Designing a minibinder against a bacterial anti-sigma factor antagonist

The target is a bacterial anti-sigma factor antagonist, with the sequence: MQIQDRKVDDILVVQPLEKRIDASVATEFKGKMVDWINTGSTRIVLDLSNVDFIDSSGLGAIVSSLKTIGNNGDLVISGIKETVMSLFRLTRMNRVFQIFSSEQEAIQALSKR

The starting minibinder is: SSSSERMVKMLQQKIDLDKEIITNLREIIRELEESGDGNEEEIEELEEVIEEQEAEIPYFERLAEYYRRQQ

The predicted pose of the binder on its target:
């Protein structure tokens, strides 16, 4: 699975380069998120701007990553496309995650915390 | 597979996803409760999401059964 990651201060920006986050990559994606969180990167922007599709396994991995952070940090989403936003609305994940239109807005929001 | 078979599969996937979401959100709520004060509003929002996910499962189950009978 192709993922870019970079730090802005103590914020980790994670950007999947895959067009799809589905069952074929969901376990690997979750594993990488858990590794980052366990090594201290607990304030995360998940930039979905390259992602055209997420299935139930992919969404489960994203929700599980929020669970792994728990009360020890934040996971927010940026750059979500309408096809993926429709899944978030259908599952009410738009009420669970803070969603920003851009990476910069998400970074600024986390920086104020 | 037929249109009805695809609909049954889609509905069952939605039901399974709702159940997985409910499980994960309950664990998040448990951690927020253990962290102490100041989380009440977030807990209430998550409980509302859980309640809404739970309420729709019987509807989707009935709809999936309808499409199964179309096969």
């Amino acid at each position: 699975m192709q993922i870019q990651d970079r730090k802005v201060d103590d914020i980790l920006v994670v950007q999947p380069l895959e067009k799809r986050i589905d069952a074929s990559v969901a376990t690997e994606f979750k594993g990488k998120m858990v590794d980052w969180i366990n090594t201290g990167s607990t304030r995360i922007v998940l930039d979905l701007s390259n992602v055209d599709f997420i299935d139930s396994s992919g969404l489960g991995a994203i929700v599980s990553s929020l669970k792994t952070i728990g009360n020890n940090g934040d996971l927010v989403i940026s750059g979500i496309k309408e096809t993926v936003m429709s899944l978030f609305r259908l599952t009410r994940m738009n009420r669970v995650f803070q969603i920003f239109s851009s990476e910069q807005e998400a970074i600024q929001a986390l920086s104020k915390r | 597979s037929s249109s009805s078979e695809r609909m049954v599969k889609m509905l069952q996937q939605k039901i399974d996803l709702d159940k997985e979401i409910i499980t994960n959100l309950r664990e998040i709520i448990r951690e927020l409760e253990e962290s102490g004060d100041g989380n009440e509003e977030e807990i209430e929002e998550l409980e509302e999401v859980i309640e809404e996910q739970e309420a729709e499962i019987p509807y989707f189950e009935r709809l999936a059964e309808y499409y199964r009978r179309q096969q």

Every structure and every effect on binding described here is a computational prediction, not a measurement.

The first variant combines p.Lys14Glu and p.Glu27Ile, and it is predicted to weaken binding greatly. In the starting design, our baseline, the binder's first helix sets Lys14 against target Leu90, near the like-charged Arg92, while binder Glu27 forms a salt bridge with target Lys67. The variant cannot be placed on the target with confidence. Isoleucine cannot form that salt bridge, which may matter, but the two edits are not tested separately.

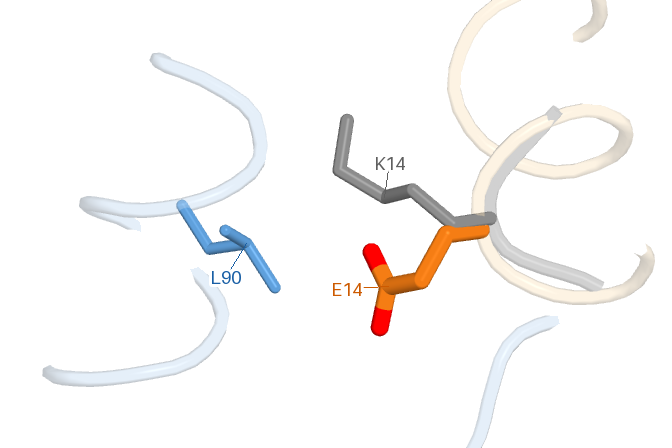
The p.Lys14Glu site near target Leu90, with the variant overlaid on the earlier pose, the old side chain gray, the new one orange and the target blue. Throughout, dashed lines are the polar contacts of just the one model drawn; only those that persist from model to model count as bonds in the text.

For p.Glu56Gln, the predicted effect is strongly negative. Glu56, on the binder's second helix, forms a salt bridge with target Arg92, and the variant has no reliable bound structure. Glutamine has nearly the same shape as glutamate, so the missing charge is the likely cause.

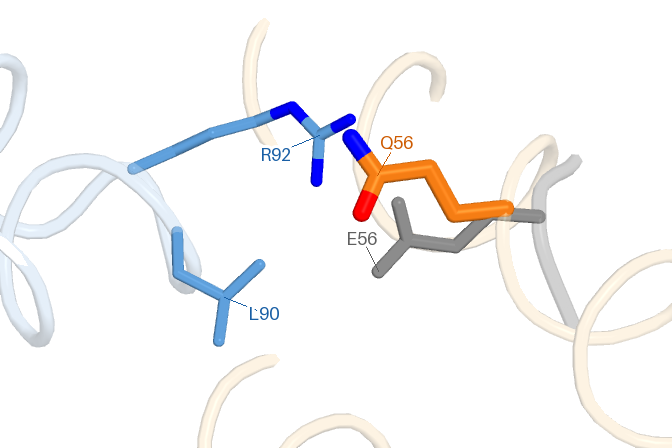
The p.Glu56Gln site with target Leu90 and Arg92, overlaid on the earlier pose.

The edit p.Leu46Val is computed to be highly unfavorable. Leu46 reaches from the binder's second helix to target Val96, and with valine there the binding mode becomes uncertain. Both side chains are hydrophobic, but valine is shorter and less suited to helices, so it may lose the contact or unsettle the helix.

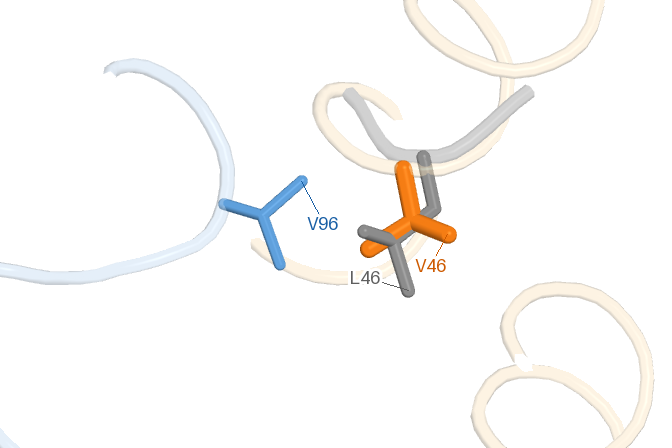
The p.Leu46Val site beside target Val96.

On the first helix, p.Gln13Asp is predicted to strengthen binding. The binder's Gln13 has no lasting contact with the target, and the new aspartate only grazes target Ser56. So faint a contact does not explain the gain. This variant becomes the baseline.

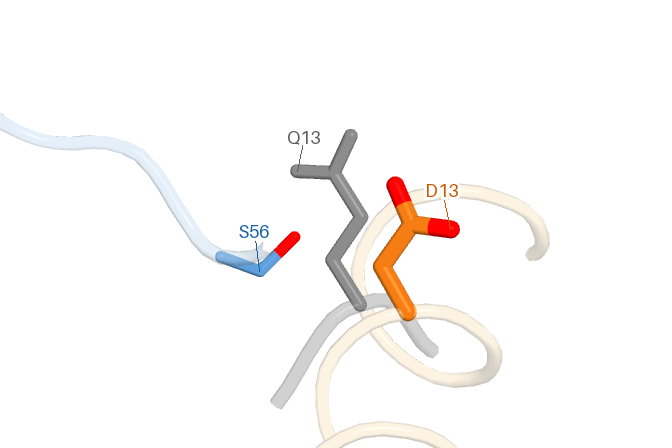
The p.Gln13Asp site near target Ser56.

Next comes p.Leu32Lys, whose predicted effect is positive. Leu32, farther along the binder's first helix, only brushes Asn71 in a target loop, whereas lysine forms a hydrogen bond to it. A long, flexible side chain with a donor at its tip plausibly suits this polar spot better than leucine does. The baseline now carries both Asp13 and Lys32.

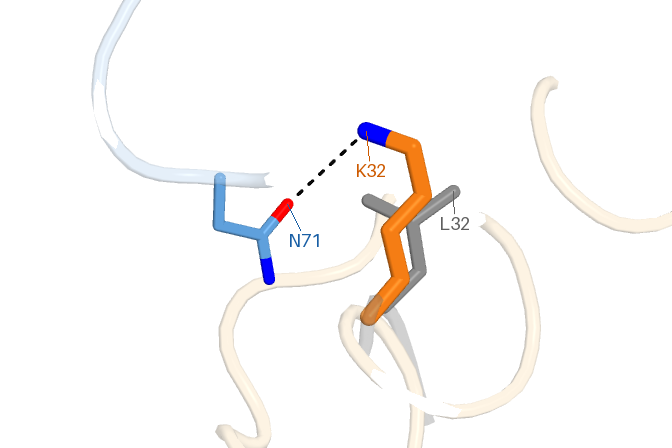
The p.Leu32Lys site beside target Asn71.

Together, p.Ile21Val and p.Glu52Ser are predicted to weaken binding sharply. On the first helix, valine keeps the contact that binder Ile21 makes with target Met93. On the second, binder Glu52 forms salt bridges with both target Arg92 and Arg95, while serine retains only packing and a hydrogen bond with Arg92. The binder's Gln53 also loses its hold on Arg92. The lost charge pairs are a likely cause, though the smaller residue at position 21 may contribute.

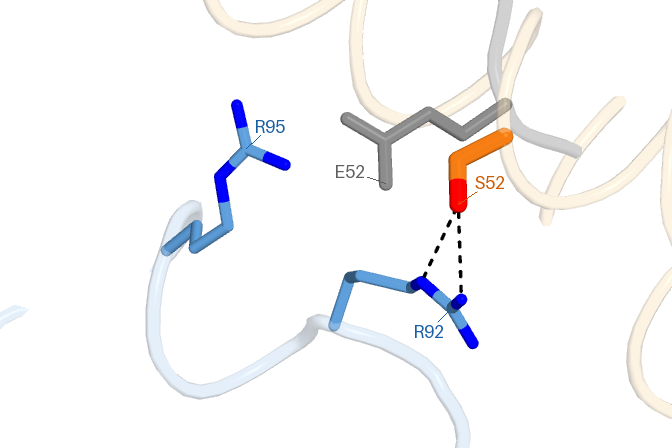
The p.Glu52Ser site with target Arg92 and Arg95.

The pair p.Leu25Lys and p.Glu52Leu is computed to be very unfavorable. In the baseline, Leu25 of the binder's first helix rests against target Val96, and binder Glu52 pairs with the two arginines. No dependable complex emerges for the variant. One edit puts a charge at a hydrophobic contact and the other removes a charge from an ionic one, so either could be responsible.

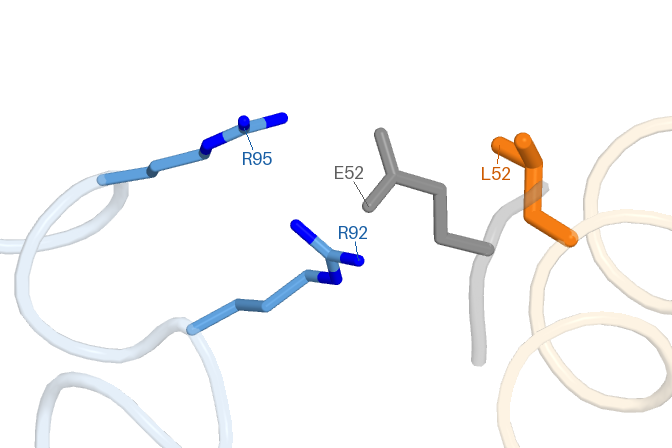
The p.Glu52Leu site with target Arg92 and Arg95.

With p.Ile28Leu and p.Val49Met, the predicted effect is negative and large. Binder Ile28 lies against target Leu66 and Lys67, and binder Val49, on the second helix, fits against target Arg92, Arg95 and Val96. The variant's position on the target is unresolved. Both edits preserve hydrophobic character, which suggests that shape matters at one or both sites.

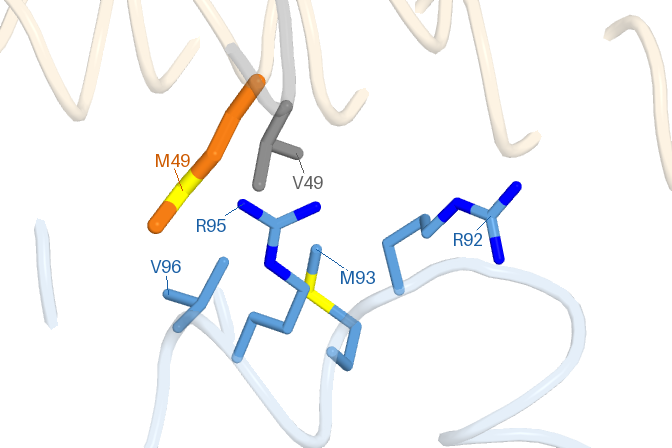
The p.Val49Met site among target Arg92, Met93, Arg95 and Val96.

The edit p.Glu31Met leaves predicted binding essentially unchanged. Glu31, on the binder's first helix, makes two hydrogen bonds with target Asn71, one through its own backbone and one to the target's backbone. Methionine keeps only the former, so the glutamate side chain appears to add little. The baseline keeps Glu31.

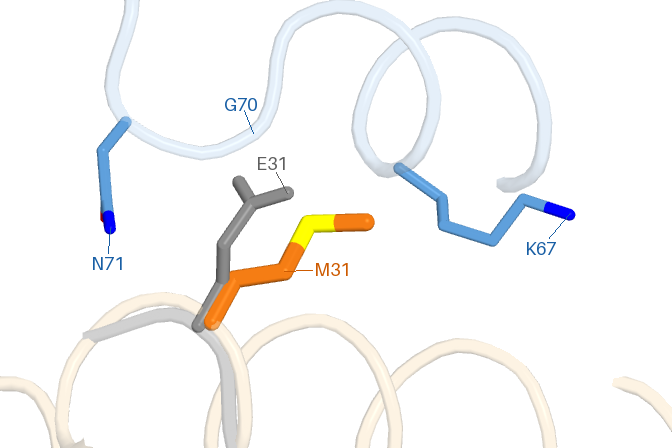
The p.Glu31Met site near target Lys67, Gly70 and Asn71.

Made alone, p.Glu52Trp is predicted to weaken binding severely. Tryptophan still lies against target Arg92, but both salt bridges disappear, and binder Gln53 loses its packing and hydrogen bond with Arg92. An aromatic ring can pair well with arginine, yet here it seems a poor substitute for a carboxylate.

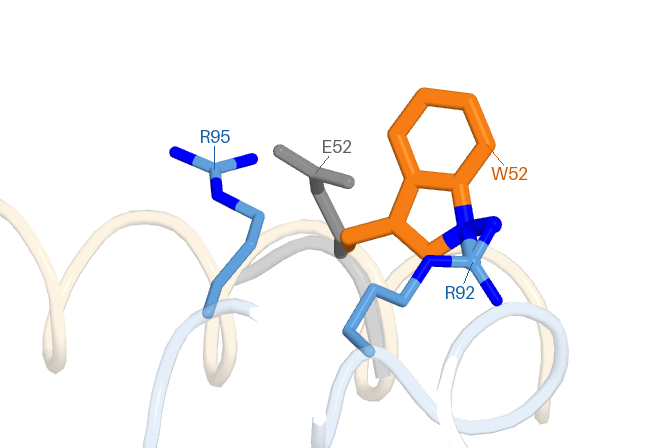
The p.Glu52Trp site with target Arg92 and Arg95.

At the same position, p.Glu52Asn is computed to be strongly unfavorable. Asparagine touches target Arg92 but forms neither salt bridge, and new packing of binder Glu31 against target Gly70 and Asn71 does not compensate. Serine, leucine, tryptophan and asparagine differ widely in size and polarity, but all are neutral. The simplest inference is that position 52 needs its negative charge.

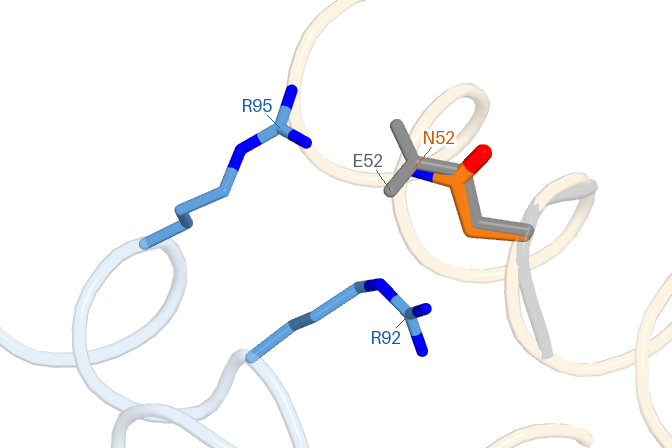
The p.Glu52Asn site with target Arg92 and Arg95.

For p.Ser35Leu, the predicted effect is about neutral. Ser35, near the end of the binder's first helix, forms a hydrogen bond with target Asn71, and leucine packs against that residue instead. The two interactions seem to be of similar value. Ser35 stays in the baseline.

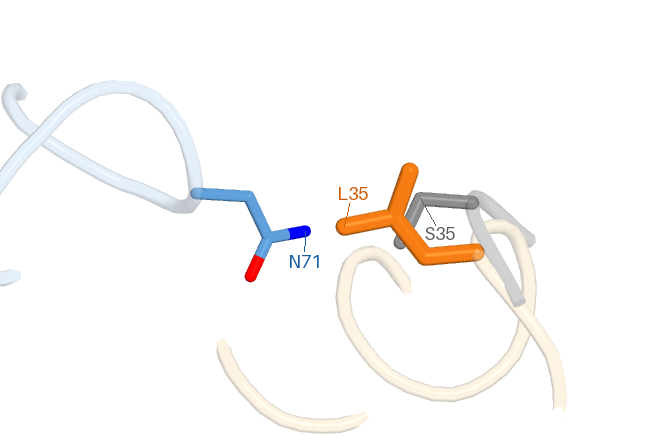
The p.Ser35Leu site beside target Asn71.

A large weakening of binding is predicted for p.Ile21Thr. Threonine still touches target Met93, as isoleucine does, but on the other helix binder Gln53 no longer packs against or hydrogen-bonds to target Arg92. The same loss appears in the variant containing Val21. Both replacements are smaller than isoleucine, so hydrophobic bulk here may help seat the two helices, and threonine's hydroxyl may add a cost beside methionine.

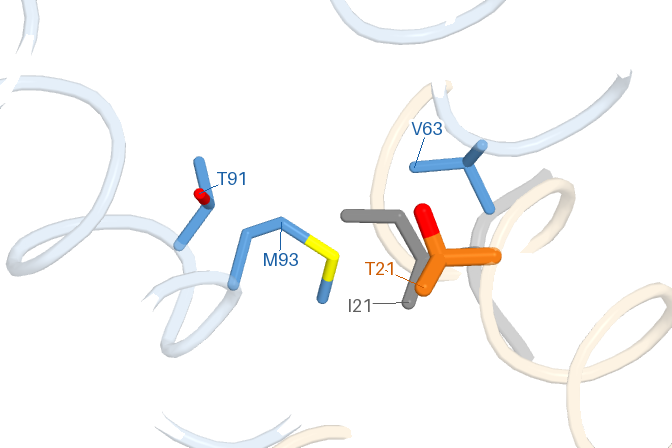
The p.Ile21Thr site with target Val63, Thr91 and Met93.

The combination of p.Glu48Gly and p.Val49Ile is computed to be unfavorable. Glycine gives up the salt bridge between binder Glu48 and target Arg95, and it also tends to destabilize helices. Isoleucine keeps valine's contacts with target Arg92 and Arg95 but not with Val96. Elsewhere, binder Leu46 loses Val96 and binder Gln53 loses its hydrogen bond to Arg92. The second helix may sit less snugly, though neither edit can be singled out.

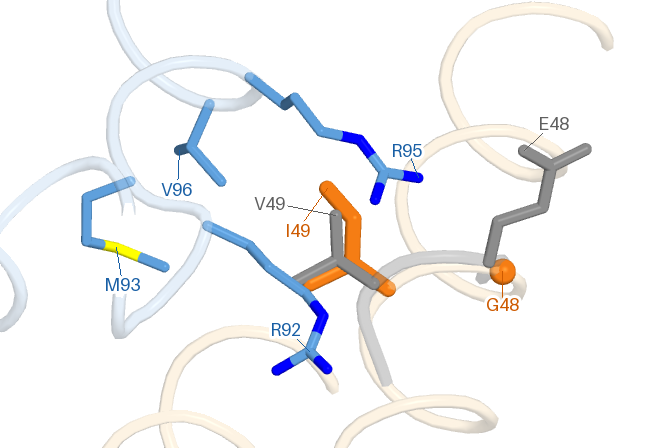
The p.Val49Ile and p.Glu48Gly sites with target Arg92, Met93, Arg95 and Val96.

The predicted effect of p.Val49Glu is strongly negative. An acid might seem a good match for target Arg92 and Arg95, but binder Val49 also covers target Val96, and the variant yields no trustworthy binding mode. Glutamate may be too buried here, and it crowds the binder's own acidic residues. Taken with the methionine and isoleucine variants, this suggests a site that prefers a compact hydrophobic side chain.

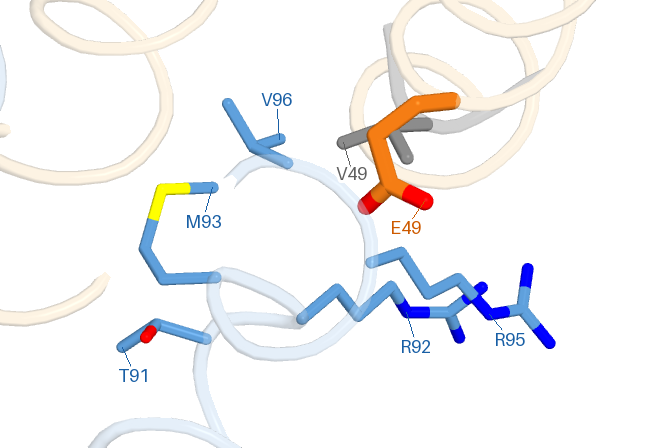
The p.Val49Glu site among target Thr91, Arg92, Met93, Arg95 and Val96.

The pair p.Asn39Phe and p.Gln53Asn is predicted to strengthen binding. Asn39, in the loop between the binder's helices, makes no persistent target contact, whereas phenylalanine packs against target Asn71. At binder position 53, asparagine keeps glutamine's hydrogen bonds to the backbone of target Thr91 and to Arg92, but no longer packs against Arg92. Binder Val49 also loses Arg92, while binder Leu17 picks up Thr91. The added aromatic contact or the shorter amide could explain the gain, and both edits join the baseline.

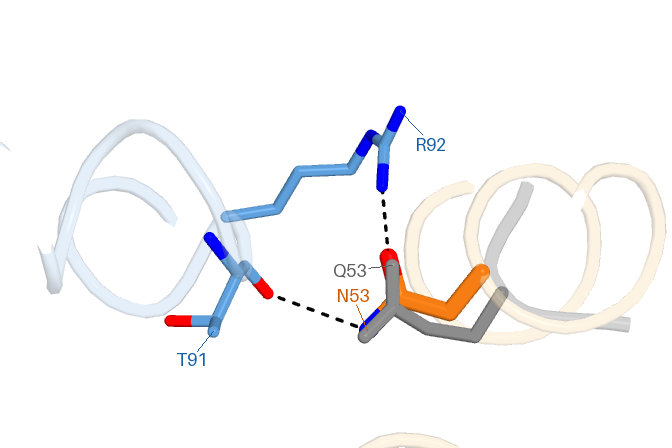
The p.Gln53Asn site with target Thr91 and Arg92.

On the first helix, p.Leu17Lys is computed to be unfavorable. Binder Leu17 contacts target Ser56, Leu59 and Thr91, while lysine touches only Ser56 and Ser57. Binder Ile21 trades target Thr91 for Leu59, Gly60 and Val63, and binder Lys14 and Asn24 lose target Leu90 and Val63, respectively. The charged side chain probably avoids the hydrophobic surface and shifts the helix. The baseline keeps Leu17.

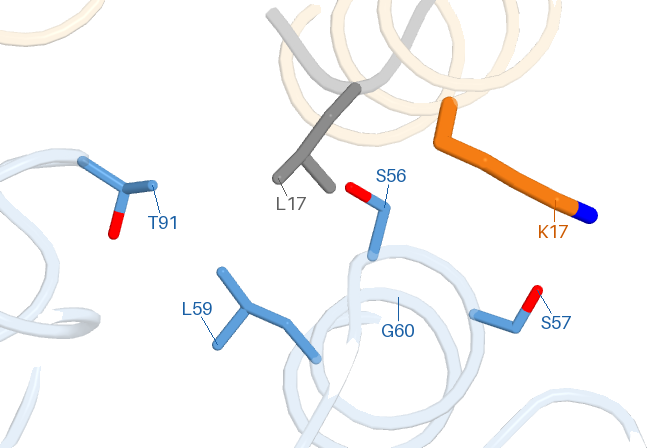
The p.Leu17Lys site with target Ser56, Ser57, Leu59, Gly60 and Thr91.

The best design overall carries p.Gln13Asp, p.Leu32Lys, p.Asn39Phe and p.Gln53Asn. Its interface is modelled with confidence, and it is predicted to bind far more strongly than the starting design.

Its sequence is: SSSSERMVKMLQDKIDLDKEIITNLREIIREKEESGDGFEEEIEELEEVIEENEAEIPYFERLAEYYRRQQ

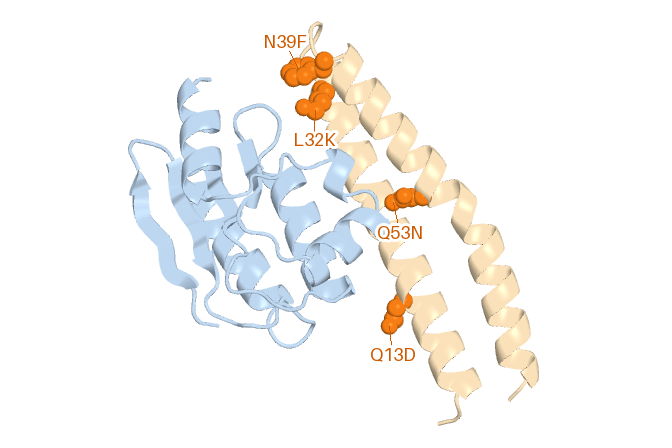
The final complex, with the target pale blue, the binder pale orange and the side chains that differ from the start as orange spheres.

The predictions favor a binder that meets target Arg92 and Arg95 with acidic side chains. The evidence is clearest for binder Glu52 and Glu56, where even neutral amides are predicted to be very costly. Glu45 and Glu48 also pair with Arg95, and binder position 53 supplies an amide that hydrogen-bonds to Arg92 and the Thr91 backbone.

They also favor closely fitted hydrophobic side chains: binder Leu17 against target Leu59 and Thr91, Ile21 against Thr91 and Met93, and Leu46 and Val49 against Val96. Avoid charges at positions 17 and 49 and smaller residues at 21 and 46. Binder Leu25, Glu27 and Ile28 are sensible to keep, although each is changed only alongside another edit.

The predicted room for improvement lies mainly at the edges. Around target Asn71, binder positions 31 and 35 accept polar or hydrophobic side chains, and position 32 favors lysine over leucine. Phe39 is favored in combination with Asn53, and Asp13, near target Ser56, is favored for reasons the contacts leave open.